Target, a regulator of ribonuclease activity B domain-containing protein from Microbulbifer hydrolyticus (possibly just one domain): MKLVEELMQAAEADTDVLRSLDSNGDRFSVPRDVDFLIRATSRENAEIIAGFVNDFSYGAANTQESDGQWSVLIIVHMPVTQPVILSVSGFMLCIARLFGAEYDGWGCIAAGKT

Starting design, a 92-residue minibinder: NEVRLSEKQQKVLQSFFSNPGSTFKQNGVKDSSFELFVRLAFKEILKDEGVEFKVEVSVVPSKTSPSGLQRRFRIKTLYKGEWREILVFYVN

Folding the sequences together gives this model.
Amino acid sequence: MKLVEELMQAAEADTDVLRSLDSNGDRFSVPRDVDFLIRATSRENAEIIAGFVNDFSYGAANTQESDGQWSVLIIVHMPVTQPVILSVSGFMLCIARLFGAEYDGWGCIAAGKT
Amino acid sequence: NEVRLSEKQQKVLQSFFSNPGSTFKQNGVKDSSFELFVRLAFKEILKDEGVEFKVEVSVVPSKTSPSGLQRRFRIKTLYKGEWREILVFYVN
Repeated sequence: MKLVEELMQAAEADTDVLRSLDSNGDRFSVPRDVDFLIRATSRENAEIIAGFVNDFSYGAANTQESDGQWSVLIIVHMPVTQPVILSVSGFMLCIARLFGAEYDGWGCIAAGKT
Repeated sequence: NEVRLSEKQQKVLQSFFSNPGSTFKQNGVKDSSFELFVRLAFKEILKDEGVEFKVEVSVVPSKTSPSGLQRRFRIKTLYKGEWREILVFYVN
């Protein structure tokens, strides 16, 4: 079951991002805008993915294009406590796989630091 | 084809599905939307196993839910004419 293995690998990668945020003084419980990126196969694929996410009503998805590469940028205002971010990041990986796309990870500006 | 999840796989999937359900509900996601997501996710998880599956959702009592209720998700696969439960998880 490939998706299960991918979810485990994604959890390791997400934990590494959290370690980086922690080393920079981040307060995980402070909500911030978190960006999730899905690399789509075409404009139509990107529009279908964005539509699905927006209909799901969690975050806001927009299509974008750079150098012929279509993608979906999903912004969620959320904390990055480990259980929450691993759950949401895993959800985005599942969405990408459901539509034949590639999940490209997440990022945010550090929050709660002076 | 008989599908069996290892204890590690079960724990990963249980953790992955149980947390988002509460988070999504608190952020206005409909129960039906989350249930659809679960069905689609298991279609993808099981896509190469060559099996029929179903997701059974029931409302059951909960000590930890403010409403006193939670949803129980049972994932079953068909093996030799019988539905075999491969995973159970709960969402407040």

The site is largely helical and hydrophobic. Binder helix 1 runs across target V4, L7, M8, S87, F91 and Y58, while helix 2 meets target M1, L3, F52, F56 and the surface from F91 to L98. All structures and binding outcomes here are computed predictions, and none comes from an experiment. Each candidate is made from the best design so far, the baseline, and compared with it.

Is the P20Q+F24L candidate expected to keep, gain or lose binding to the target?

Result: It is predicted to lose binding, so the starting design remains the baseline. In binder helix 1, P20 rests on target S87, whereas Q20 hydrogen-bonds to S87 and the V88 backbone and touches F91. Shrinking binder F24 to leucine keeps target Y58 but gives up its F56 and F91 contacts. Lost aromatic packing may outweigh the new hydrogen bonds, though neither mutation is tested alone.

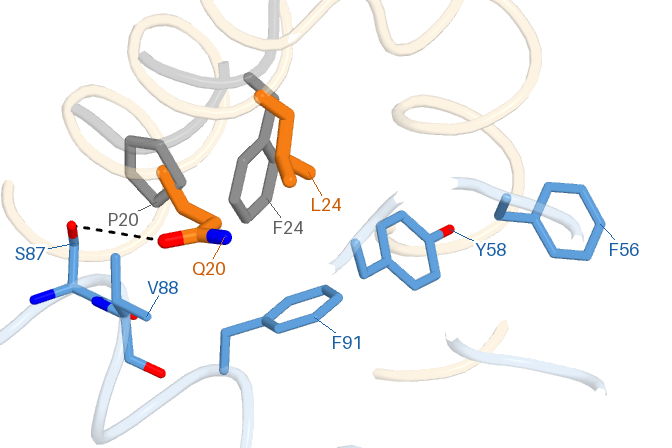
P20Q+F24L near target F56, Y58, S87, V88 and F91, with old side chains gray, new ones orange and target residues blue. Each close-up shows one of several predicted models, with close polar atoms joined by dashes; the discussion ignores those that don't recur across predictions.

How does I45L look for binding?

Result: Very poor; predicted binding deteriorates sharply, and the mutation is dropped. I45, in binder helix 2, sits against target M1, L3 and V4. The leucine candidate cannot be placed reliably, so its contacts are unknown. Since the two side chains are the same size, isoleucine's branching near the backbone may be what fits here.

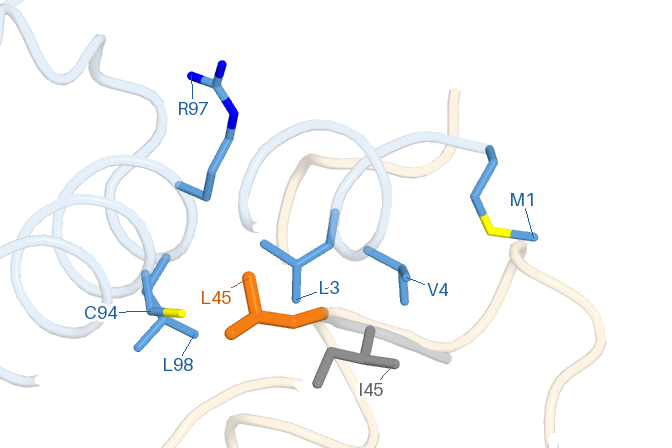
I45L with target M1, L3, V4, C94, R97 and L98.

How would you describe the impact of V12F on binding?

Result: Positive, by prediction, and this candidate becomes the baseline. In binder helix 1, valine touches target M8, while phenylalanine also reaches L7. Binder F16 gains a backbone hydrogen bond to target S87 and loses contact with C94. A broad, flat ring plausibly covers this hydrophobic patch better.

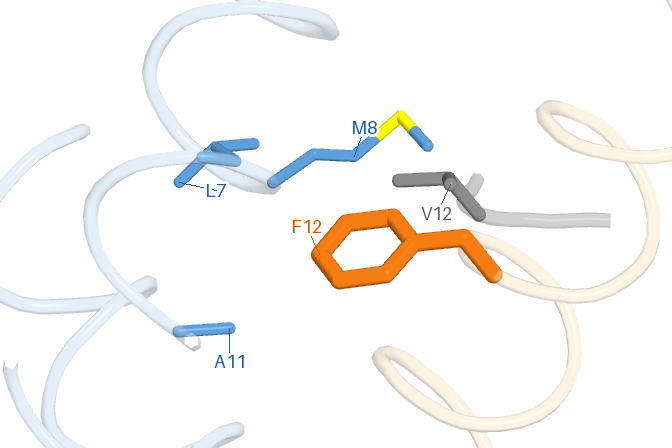
V12F beside target L7, M8 and A11.

Should S33A be expected to keep, gain or lose binding?

Result: It is expected to keep it, and the baseline stands. In binder helix 2, S33 touches target F56 and hydrogen-bonds through its backbone to Y58. Alanine preserves both interactions and adds packing against Y58, although binder E49 loses its hydrogen bond to the target M1 backbone. The serine hydroxyl appears dispensable.

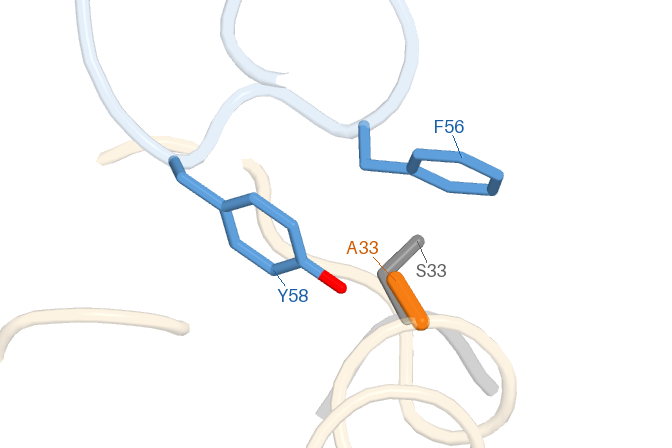
S33A beside target F56 and Y58.

What is the binding outlook for V3L?

Result: Unremarkable, with predicted binding about the same, so V3 stays. This binder loop residue leans on target M1, while leucine finds no lasting partner. That contact seems to contribute little.

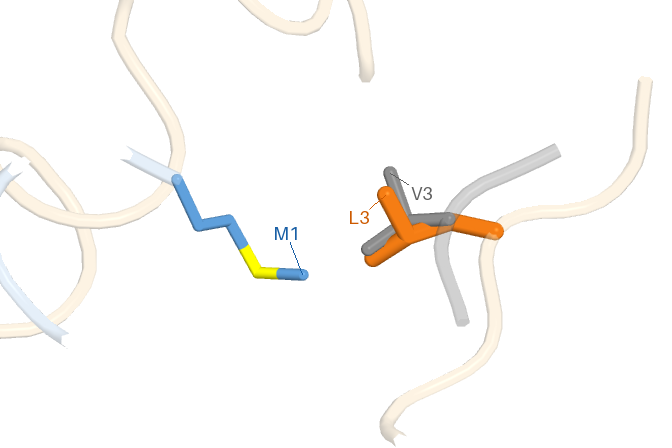
V3L with target M1.

What impact does F12M have on binding?

Result: Strongly negative in the prediction, so F12 is retained. Methionine fails to hold the ring's contacts with target L7 and M8. Binder L13 also leaves target V4, and binder E49 loses its hydrogen bond to the M1 backbone. Hydrophobicity alone seems insufficient here, perhaps because a flexible chain seats helix 1 less well than a rigid ring.

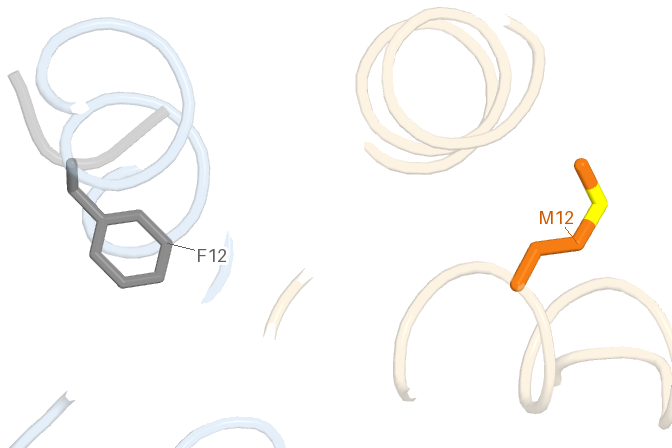
F12M with the old binder laid onto the new pose, and no target residue near enough to draw.

Would you expect V59E to keep, gain or lose binding?

Result: It is predicted to keep it, and the mutation is not carried forward. Position 59 lies in binder strand 1, where neither valine nor glutamate steadily engages the target, which probably explains why the charge is tolerated. Binder T23 picks up target V84 without evident benefit.

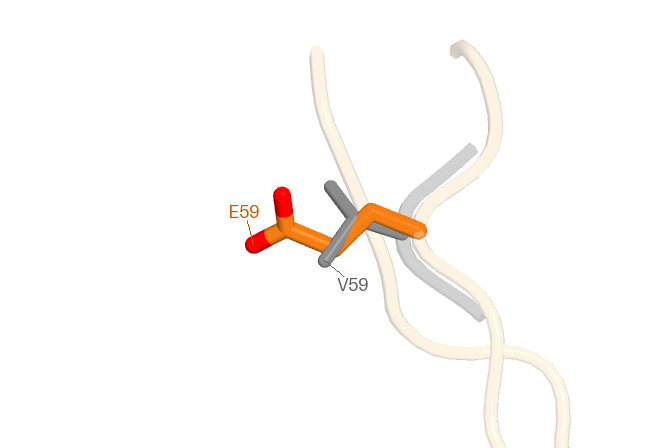
V59E, with no target residue within drawing range.

How does F16L+F42W look for binding?

Result: Very poor; modelled binding falls steeply, and the pair is discarded. F16, in binder helix 1, lies against target L7, S87 and G90, with a backbone hydrogen bond to S87. F42, in binder helix 2, has no stable target contact. The candidate yields no trustworthy bound arrangement, so contacts cannot show whether the smaller leucine, the bulkier tryptophan or their combination is responsible.

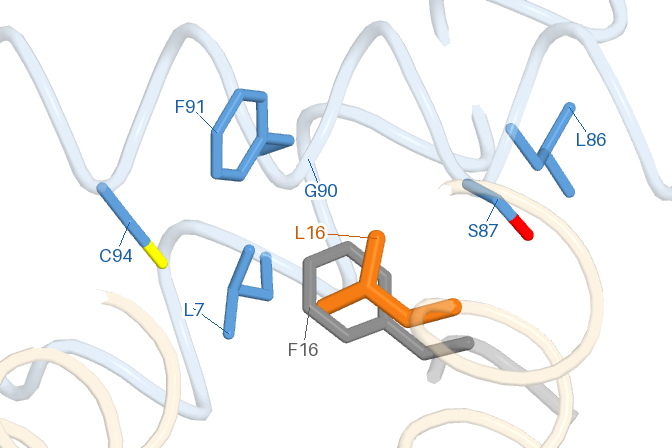
F16L with target L7, L86, S87, G90, F91 and C94.

How would you describe the effect of Q9L+L36E on binding?

Result: Strongly negative, as computed, and the baseline holds. In binder helix 1, L9 keeps glutamine's packing against target V4 but cannot make its hydrogen bond to E5. In helix 2, L36 touches target F56, while the charged E36 does not. Binder F12 gains target V4 and binder F16 regains C94, but binder K8 and E44 lose their packing against M8 and R97, and E49 its hydrogen bond to M1. Removing a polar partner or placing a charge beside an aromatic ring could each be costly, and this pair does not separate them.

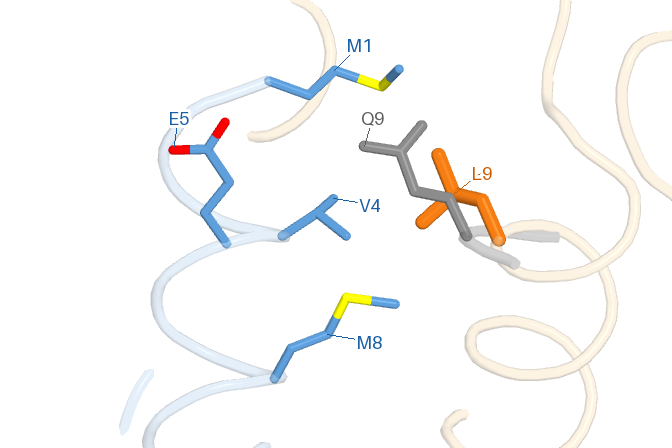
Q9L with target M1, V4, E5 and M8.

Is V29A likely to keep, gain or lose binding?

Result: It is expected to keep it, so V29 remains. This binder loop position trades target Y58 for S57, while binder F24 gains contact with Y58. The exchange may roughly balance out.

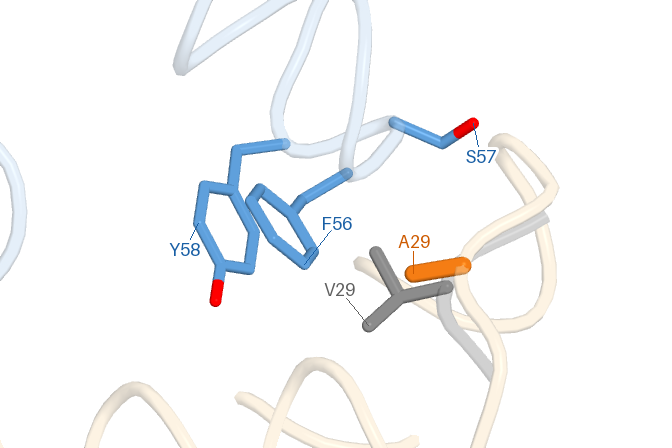
V29A near target F56, S57 and Y58.

What is the binding outlook for F16L+P20L?

Result: Very promising; predicted binding improves greatly, and both helix 1 mutations join V12F in the baseline. L16 keeps target L7 and S87 but gives up G90 and the backbone hydrogen bond to S87. Where proline meets only S87, L20 extends to V88 and F91. Binder F12 also gains target A11, and binder F24 gains Y58. Broader hydrophobic coverage at position 20 is a plausible cause, though neither mutation is isolated. The earlier predicted loss with F16L+F42W evidently does not mean that L16 is always harmful.

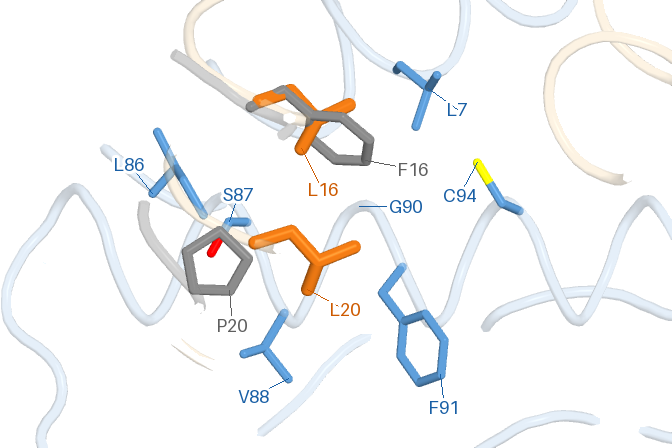
F16L+P20L with target L7, L86, S87, V88, G90, F91 and C94.

How would you rate the impact of F12H on binding?

Result: Negligible, by prediction, and F12 stays. Histidine keeps target M8 but lets go of L7 and A11, and binder L16 loses target S87. Set beside valine and methionine, this suggests that a flat ring matters more than the extent of contact, although those residues were assessed before F16L+P20L was added.

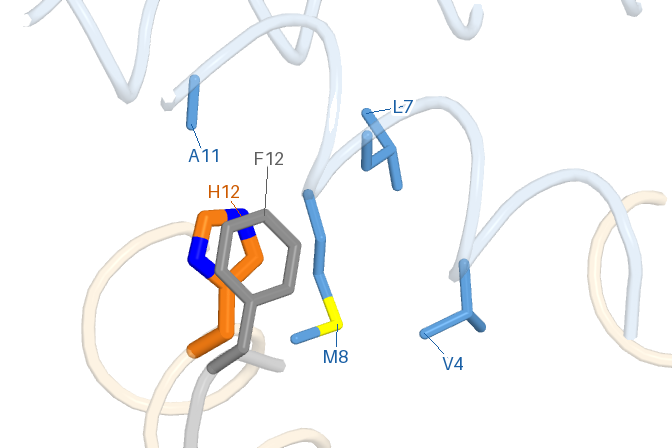
F12H beside target V4, L7, M8 and A11.

Is the K8P candidate expected to keep, gain or lose binding?

Result: It is predicted to keep it, leaving the baseline as it is. Binder K8 rests against target M8, which proline only grazes. Proline often disrupts helices, but may be tolerated this near the start of helix 1.

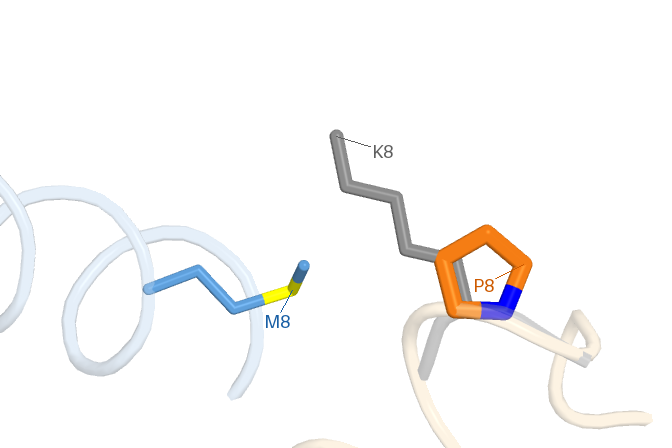
K8P with target M8.

How does L20V look for binding?

Result: Poor; computed binding deteriorates, so L20 is kept. Valine still meets target S87 and F91 but no longer reaches V88. Binder L16 shifts from target S87 to G90, and binder N19 gains packing and a hydrogen bond with S87. This single mutation suggests that leucine's longer hydrophobic reach is worth more than those gains.

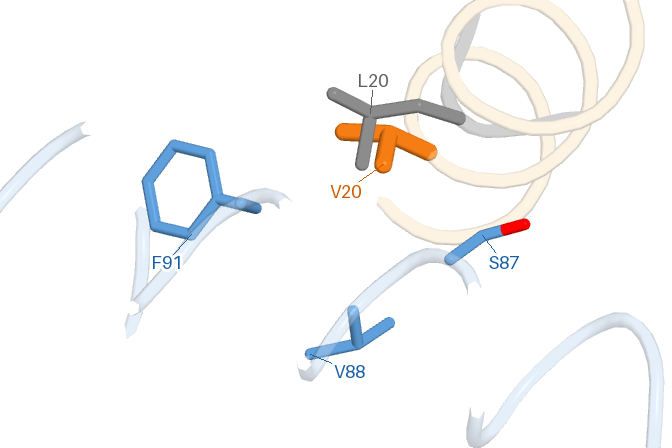
L20V beside target S87, V88 and F91.

What effect does F12H+L13I have on binding?

Result: Negligible in the prediction, and neither mutation is adopted. As with F12H alone, the ring keeps target M8 while losing L7 and A11, and binder L16 leaves S87. At neighbouring position 13 of helix 1, isoleucine touches target V4 just as leucine does, so either aliphatic shape appears to serve.

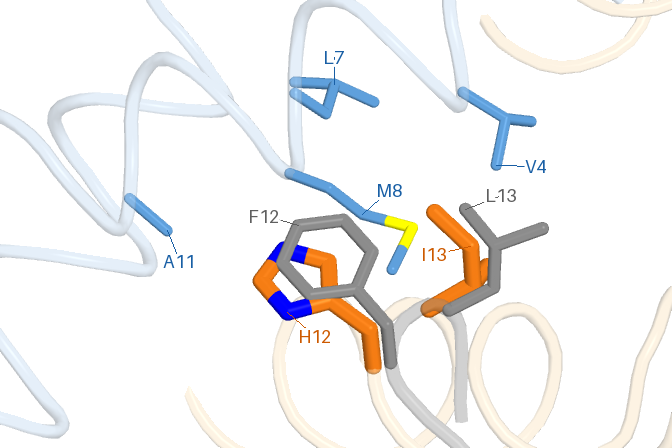
F12H+L13I with target V4, L7, M8 and A11.

Would you expect L5A to keep, gain or lose binding?

Result: It is expected to keep it, and L5 stays. In this binder loop, leucine lies against target M1, whereas alanine scarcely reaches it, and binder V3 loses M1 too. As with V3L, the loop's hold on M1 seems to matter little.

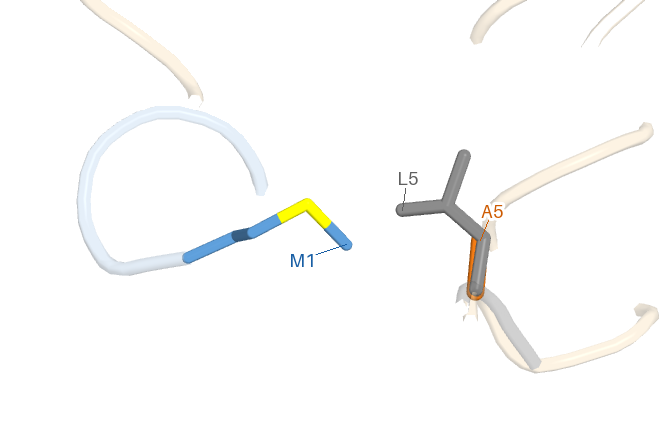
L5A with target M1.

The best design overall is V12F+F16L+P20L, with a confidently modelled interface and far better predicted binding than the start: NEVRLSEKQQKFLQSLFSNLGSTFKQNGVKDSSFELFVRLAFKEILKDEGVEFKVEVSVVPSKTSPSGLQRRFRIKTLYKGEWREILVFYVN

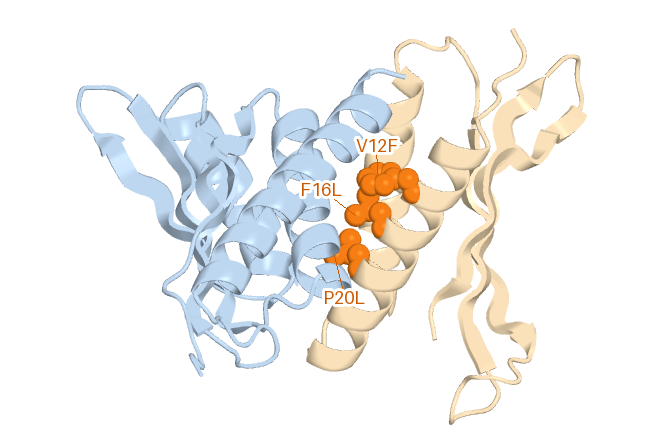
The whole final complex, with the target pale blue, the binder pale orange and side chains that differ from the start as orange spheres.

For this target, the predictions favor well-fitted hydrophobic side chains on both binder helices. In helix 1, they favor a ring at position 12 over target M8, either phenylalanine or histidine, and leucine at 20 spanning target S87, V88 and F91, alongside leucine at 16. In helix 2, they favor isoleucine at 45 against target M1, L3 and V4. Binder Q9, F24 and L36 also look worth keeping, though that evidence comes only from paired mutations. Binder positions 3, 5, 8, 13, 29, 33 and 59 tolerate the substitutions tried, without gain.

The predictions argue against methionine at 12, shortening L20 to valine, and leucine at 45, and they leave tryptophan at 42 under suspicion. In these candidates, new hydrogen bonds to target S87 do not appear to repay lost hydrophobic packing.